Side-chain swaps in a minibinder against a GINS subunit domain-containing protein

The target is a GINS subunit domain-containing protein from candidate division MSBL1.

Target sequence: MKKVEVIQDFPEVELVGRKLGPFKEGEEVEVRPWEASILEERDFARPVRDFSLTGIRKVLIREEKSSRLEELPSSFYRTVSREVRRLRERGEIEKAGEVEEAVESLVNFRIQKLARMIISSVDPGEIPAEEQVLANLLAQTLSFWEHSVGRVFEKNIDKEAGIHAKKVWRNIQGIVGEQADIQG

Starting binder: MERLSDYTLEDFKKTFEKNVKNIRKVFKDPPTVKELSEIVFLLQKGQMDFLGFSKEEHKEMDEYYAEVMKKN

Backbone model:
């Protein structure tokens, strides 16, 4: 069985020896994998994102195994935080702690990769909103550092070094979306 | 191994026709009726595949689908 979120109302359908539906928009339902594929392809459903402990651990494993920063939705951390709160309210304190621990590990892997991408002027793609804030702060800090170094050597500095620093800065500003107030 | 059930190709044909009839009863819009009927057909093909129906039986069902959809 696979969990999907219904994105259009679907009528009750009588299959052979089984009924499917009716489904209401916004409902989460469990269907067979091939049923999910059909409903998803025809825009009646989309995959439910799995914010359970098992689902978060799968994300962590994928991140740990990947050499690149895996894409995560903008709302990822807010949604996981909501799940942790829900678990605590239900008295599932141990499971809530395990989710928090898994997320902490995930963040540590992601921060390292994000920092490398900022330094290398690589677009990280879709990342959580909180990581975008971090990326902006790292970019500003890096820009100040590079500017400071460039100023020290500017009198007799090779023009090529200045071109490299401008390229890095230009890519950082692309991530921020607009020119930062870093001209120092 | 043989099929996982005693259901026959006739069971799938009867069920498909019943679904198309019910869809037409509830929905008046021909494009909507066509879309939902196609989805039902695909779901039934998935069931046939899961239950171990042969390629020839799948082709026969495809031909039946085309015949039913021509009748409106």
């Amino acid at each position: 069985m696979k969990k999907v979120e219904v994105i259009q109302d679907f009528p009750e359908v009588e299959l052979v020896g089984r009924k499917l539906g009716p489904f209401k928009e916004g409902e989460e339902v469990e269907v067979r994998p091939w049923e999910a594929s059909i409903l998803e392809e025809r825009d009646f459903a989309r995959p439910v994102r799995d914010f359970s402990l098992t689902g978060i651990r799968k994300v962590l494993i994928r991140e740990e195994k990947s050499s690149r920063l895996e894409e995560l939705p903008s709302s990822f951390y807010r949604t996981v935080s909501r799940e942790v709160r829900r678990l605590r309210e239900r008295g599932e304190i141990e499971k809530a702690g395990e989710v928090e621990e898994a997320v902490e590990s995930l963040v540590n892997f992601r921060i390292q990769k994000l920092a490398r991408m900022i330094i290398s002027s690589v677009d990280p793609g879709e990342i959580p909103a909180e990581e975008q804030v971090l990326a902006n702060l790292l970019a500003q800090t890096l820009s100040f550092w590079e500017h400071s170094v460039g100023r020290v050597f500017e009198k007799n500095i090779d023009k090529e070094a200045g071109i490299h620093a401008k390229k890095v800065w230009r890519n950082i500003q692309g991530i921020v979306g607009e020119q930062a107030d870093i001209q120092g | 191994m043989e099929r996982l059930s005693d259901y026959t190709l006739e069971d799938f044909k009867k069920t498909f026709e019943k679904n198309v009839k019910n869809i037409r009863k509830v929905f008046k819009d021909p494009p909507t009726v066509k879309e939902l009927s196609e989805i039902v057909f695909l779901l039934q093909k998935g069931q046939m595949d899961f239950l171990g129906f042969s390629k020839e039986e799948h082709k026969e069902m495809d031909e039946y689908y085309a015949e039913v959809m021509k009748k409106n």

All structures and binding outcomes here are computed predictions, and none has been measured.

The first design makes two swaps in the binder's second helix, Leu43Asp and Phe50Ala, and the pair is expected to hurt. In the starting complex, Leu43 rests against target Leu15, Leu20, Glu35 and Ile38, while Phe50 meets target Trp34. The variant cannot be placed reliably, so its contacts are unknown. Burying a carboxylate among mostly greasy side chains is a likely cost, though the two swaps cannot be separated. The starting binder remains the running best.

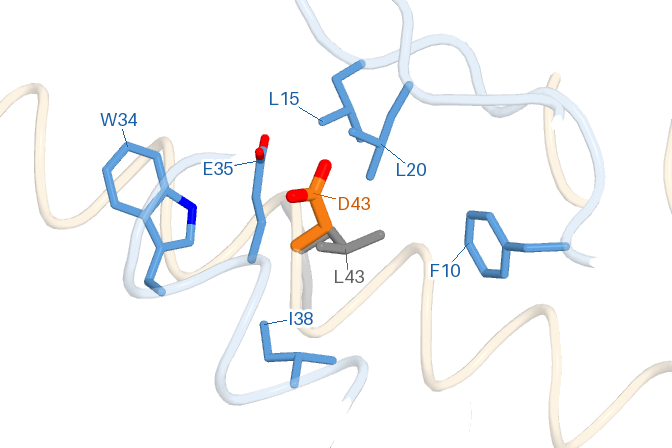
Leu43Asp laid onto the earlier pose, with the old side chain gray, the new one orange, and target residues including Leu15, Leu20, Glu35 and Ile38 blue. Throughout, dashed lines are the polar contacts of just the one model drawn; the text follows the consensus of the predictions, so the two can differ.

Next come Phe27Tyr, in a binder loop, and Glu35Gln, in the second helix. Together they are expected to hurt. Phe27 lies against target Pro11, and binder Glu35 forms a salt bridge with target Arg42. Glutamine gives up that charge, but without a trustworthy pose neither swap can be blamed. Both are dropped.

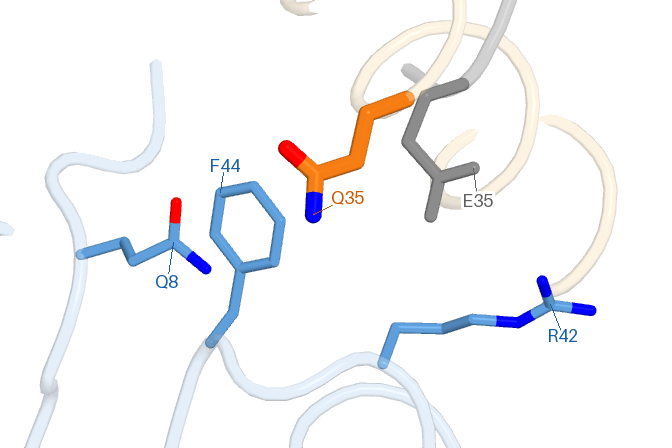
Glu35Gln with target Gln8, Arg42 and Phe44.

Combining Phe27Pro with Leu43Arg is expected to hurt badly, and neither is kept. Again the pose is uncertain. Proline removes the aromatic ring beside target Pro11 and restricts the loop, while arginine brings a long, charged chain to the patch around target Leu20 and Ile38. Both designs with a charge at binder position 43 suggest that this patch prefers a hydrocarbon, although each carries a second swap.

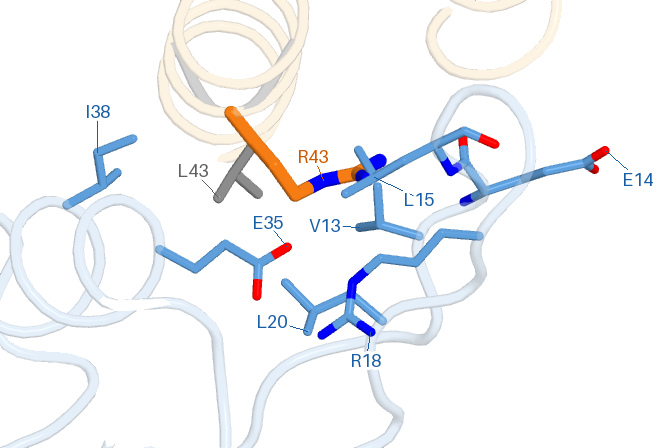
Leu43Arg laid onto the earlier pose, near target Leu15, Leu20, Glu35 and Ile38.

Leu42Val and Gln47Met, both in the second helix, are expected to hurt as a pair. Leu42 touches target Ile38, and Gln47 lies against target Leu15 and Val16, hydrogen bonding to the Val16 backbone. No dependable pose emerges for the variant. Valine's shorter reach or methionine's lack of an amide for that bond could be responsible. The running best is unchanged.

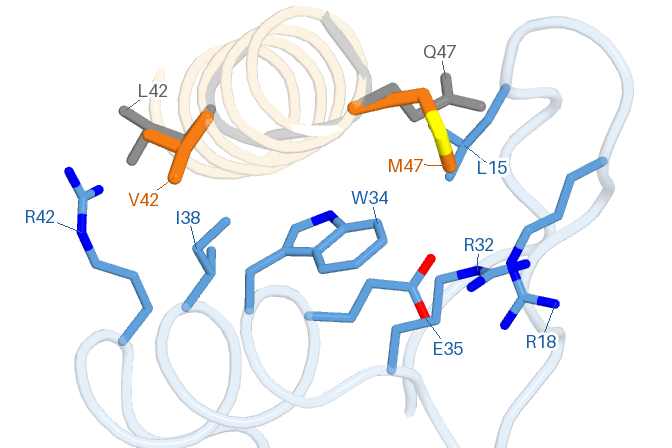
Gln47Met and Leu42Val overlaid on the earlier pose, with target Leu15, Trp34, Ile38 and Arg42.

Glu38Ile, on the same helix, is expected to make little difference. The glutamate forms a salt bridge with target Arg42, which isoleucine only grazes. Elsewhere, binder Lys18 and Asn19 gain packing against target Glu14, while binder Phe50 leaves target Trp34. The salt bridge may be dispensable, or its loss offset. Glu38 stays.

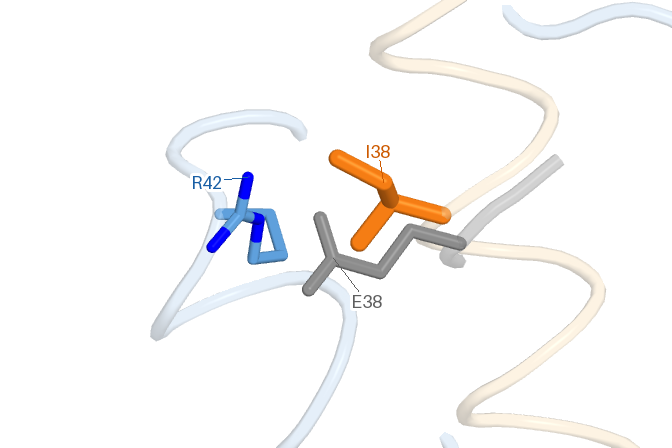
Glu38Ile beside target Arg42.

With Phe50Gln, the prediction is that the swap helps. Glutamine lies against target Trp34 as phenylalanine did, so this contact needs no aromatic ring, and a polar side chain may suit its surroundings better. Binder Lys18 and Asn19 gain packing on target Glu14, and binder Glu35 on target Phe44, while binder Leu43 loses target Leu15. This becomes the running best.

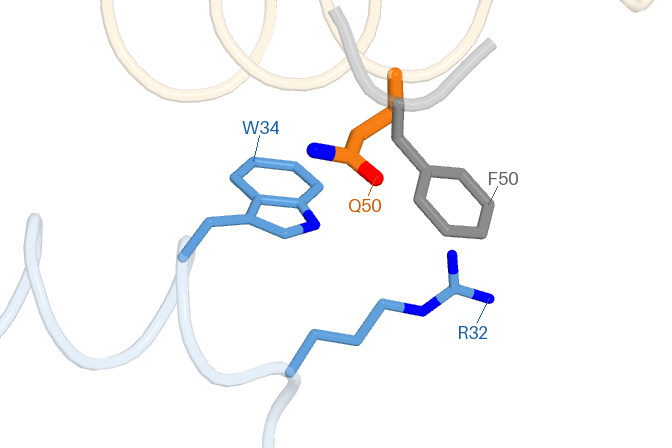
Phe50Gln with target Arg32 and Trp34.

Little change is expected from Leu42Glu. Glutamate keeps the contact with target Ile38 and adds a salt bridge to target Arg42. The cost of stripping water from the new charge may cancel that attraction. Leucine is retained.

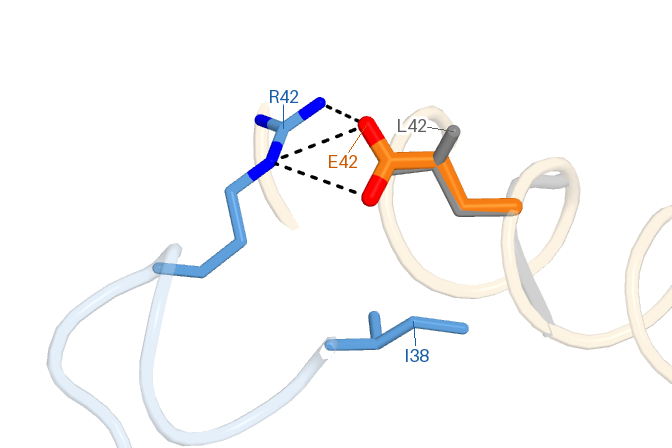
Leu42Glu with target Ile38 and Arg42.

In the first helix, Thr15Asn is also expected to be neutral. Both side chains touch target Leu15 and Val16, and asparagine adds a hydrogen bond to the backbone of target Glu14. Binder Leu43 regains target Leu15, but binder Lys18 and Asn19 lose their packing on Glu14, which looks like an even trade. The swap is set aside.

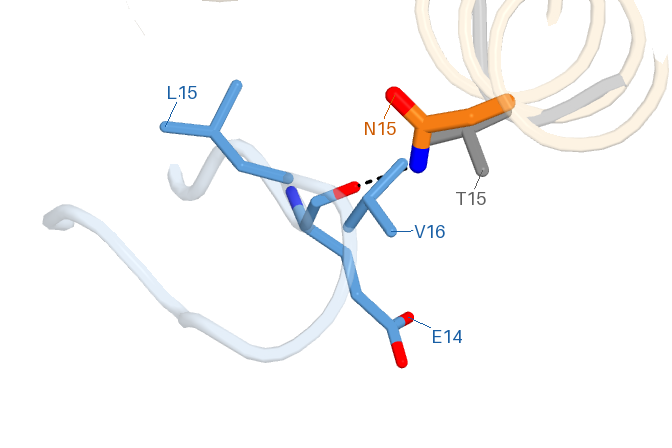
Thr15Asn alongside target Glu14, Leu15 and Val16.

Phe12Ala, a turn earlier in that helix, is expected to help. The ring rests on target Val16, whereas alanine has no lasting target contact. Binder Thr15 loses target Leu15, but binder Asn19 now reaches target Val13, binder Asn22 hydrogen bonds to the backbone of target Glu12, and binder Phe27 meets target Asp9. Removing bulk may let the helix settle differently along this stretch. Ala12 joins the running best.

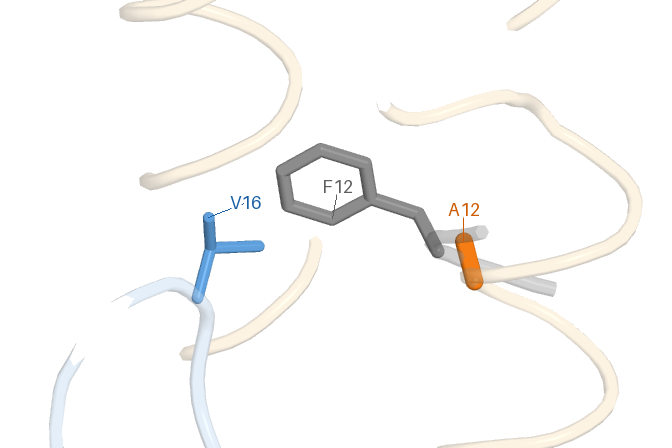
Phe12Ala next to target Val16.

The neighbouring swaps Glu35Lys and Leu36Asn are expected neither to help nor to hurt overall. Lysine keeps the contact with target Phe44 and hydrogen bonds to target Gln8. Asparagine retains leucine's contacts with target Pro11 and Phe44 but loses Phe10, while binder Ile39 picks up target Ile38 and Leu39. Gains and losses may balance, and neither swap is carried forward.

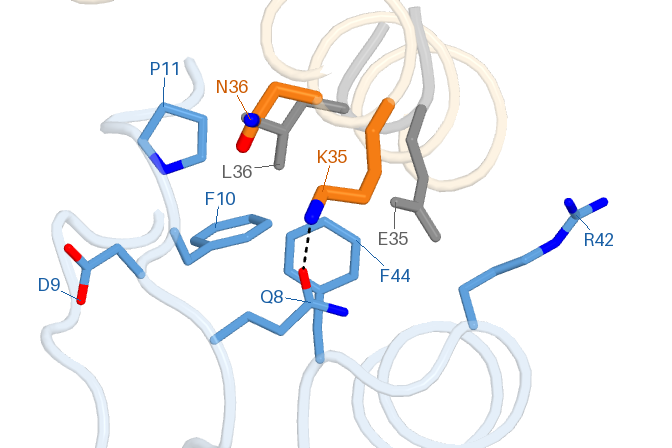
Leu36Asn and Glu35Lys with target Gln8, Phe10, Pro11 and Phe44.

A design pairing Glu17Arg in the first helix with Thr32Lys in the second is expected to help. Position 17 has no steady target contact before or after. Thr32 has none either, but the longer lysine reaches target Gln8 with a hydrogen bond. That bond is a plausible reason, as is added positive charge facing a target rich in acidic residues, so the credit cannot be assigned. Both swaps are kept.

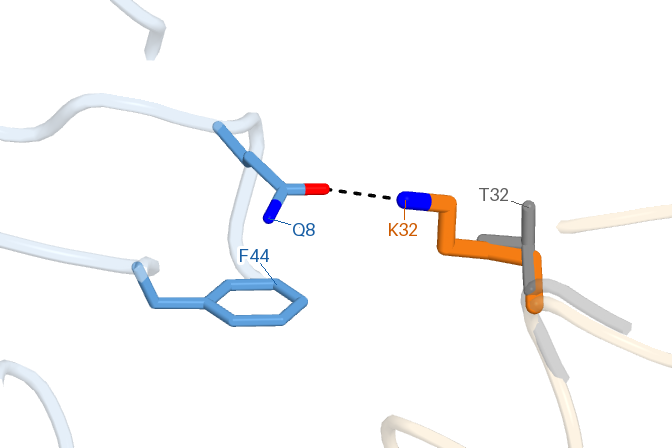
Thr32Lys with target Gln8 and Phe44.

Lys71Glu, in the third helix, is expected to leave binding much as it is. Neither side chain holds a contact with the target, so this charge is probably too distant to matter. Lys71 stays.

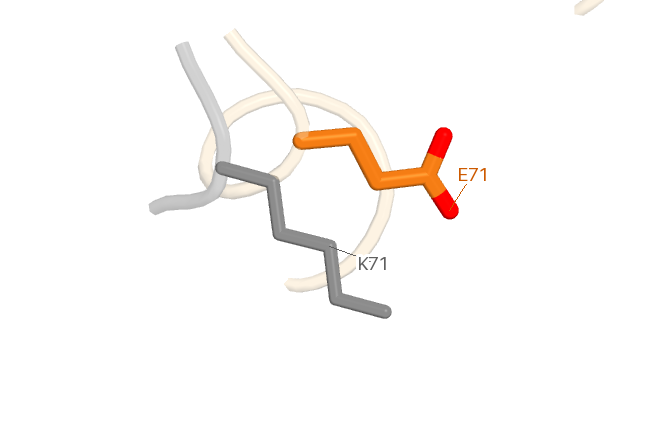
Lys71Glu, with no target residue near enough to draw.

Back in the second helix, Gln44Lys is expected to hurt a great deal. Glutamine only brushes target Leu15, and lysine makes similarly faint contact with target Glu14 and Leu15. Packing is lost between binder Lys18 and target Glu14, binder Phe27 and target Asp9, and binder Leu43 and target Trp34. This hints at a wider shift, but the contacts do not explain so large a penalty. Gln44 is retained.

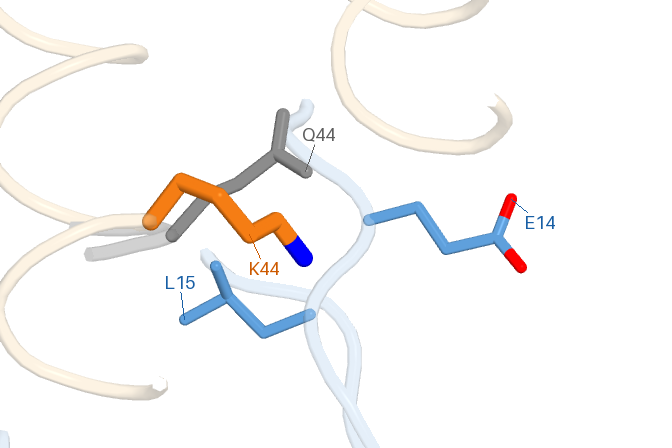
Gln44Lys near target Glu14 and Leu15.

Tried alone, Glu35Gln is expected to have no real effect. In the running best, binder Glu35 leans on target Phe44, and the similarly shaped glutamine does the same, so the charge seems unimportant here. The swap is not adopted.

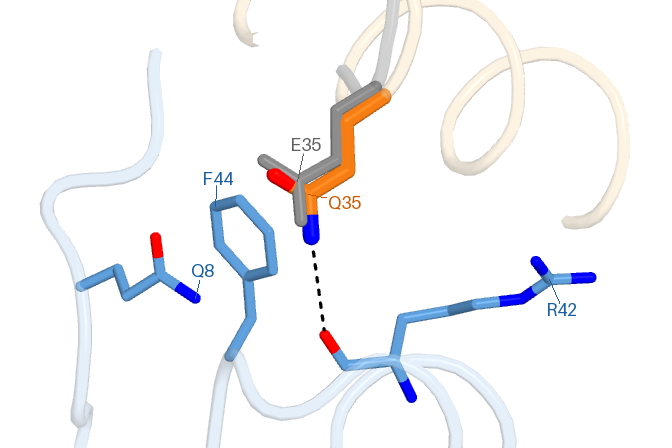
Glu35Gln near target Gln8, Arg42 and Phe44.

The next design combines Phe27Tyr in the loop with Gly46Glu in the second helix, and is expected to help. Tyrosine stays on target Pro11 but loses Asp9. Glycine scarcely reaches target Trp34, whereas glutamate lies against it. Binder Glu38 gains packing on target Arg42, while binder Asn22 loses its backbone bond to target Glu12. Covering the tryptophan and replacing a flexible glycine within a helix could both contribute, though neither swap is tested alone. Both enter the running best.

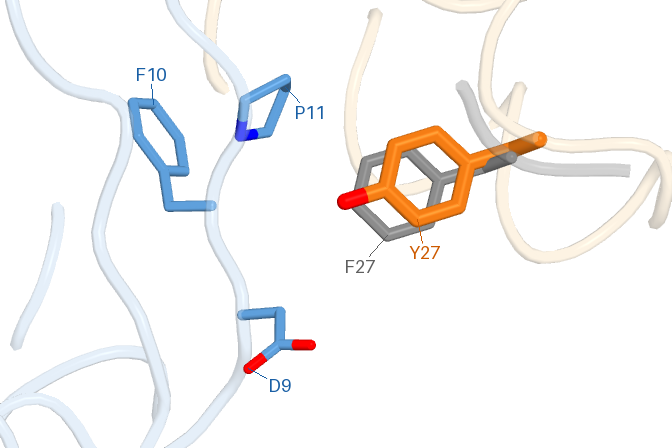
Phe27Tyr with target Asp9, Phe10 and Pro11.

On this background, Glu35Gln is again expected to be neutral. Either side chain touches target Phe44, and packing on target Arg42 passes from binder Glu38 to binder Leu42. Tyr27 and Gln35 were unfavorable together in the starting binder, so their effect appears to depend on the surrounding sequence. Glu35 stays.

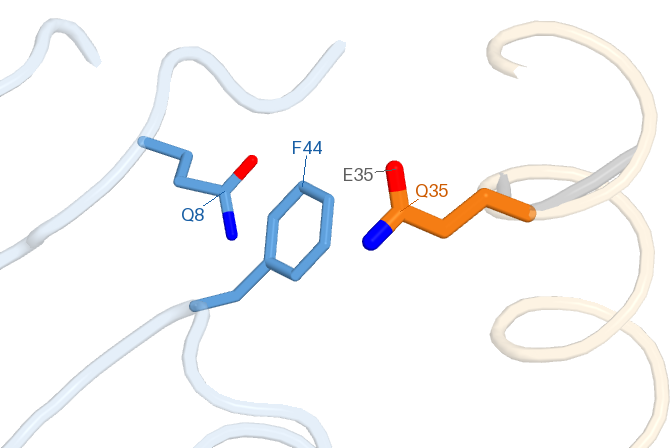
Glu35Gln beside target Gln8 and Phe44.

The best design overall carries Phe12Ala, Glu17Arg, Phe27Tyr, Thr32Lys, Gly46Glu and Phe50Gln. Together these are expected to help greatly relative to the start, and the interface is modelled with confidence.

Final binder: MERLSDYTLEDAKKTFRKNVKNIRKVYKDPPKVKELSEIVFLLQKEQMDQLGFSKEEHKEMDEYYAEVMKKN

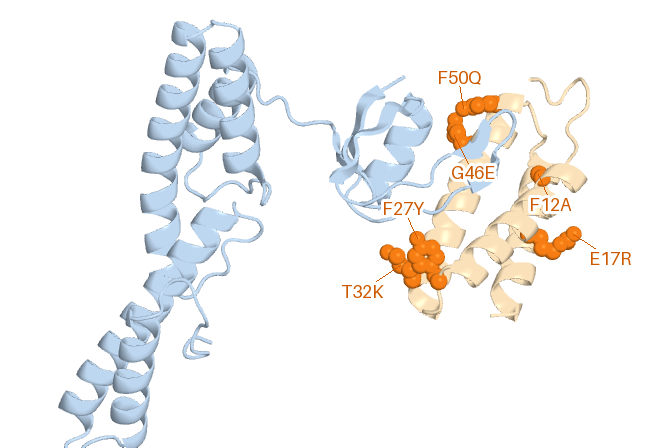
The final complex, with the target pale blue, the binder pale orange and the side chains that differ from the start as orange spheres.

Against this target, the predictions favor a second helix with a hydrophobic face. Binder Leu36 and Ile39 cover target Phe10 and Phe44, binder Val40 meets target Val13, and binder Leu43 sits against target Leu20 and Ile38. Polar side chains with some reach suit the surroundings: binder Glu46 and Gln50 on target Trp34, and binder Lys32 at target Gln8. The amides of binder Asn19 and Gln47 bond to the target backbone at Glu14 and Val16. A small residue is favored at binder position 12, and an aromatic ring at 27 maintains contact with target Pro11.

The predictions argue against lysine at binder position 44. Less certainly, because the swaps came in pairs, they disfavor a charge at 43, proline at 27, and valine at 42 together with methionine at 47. Adding or removing a single salt bridge to target Arg42 is, by itself, expected to change little.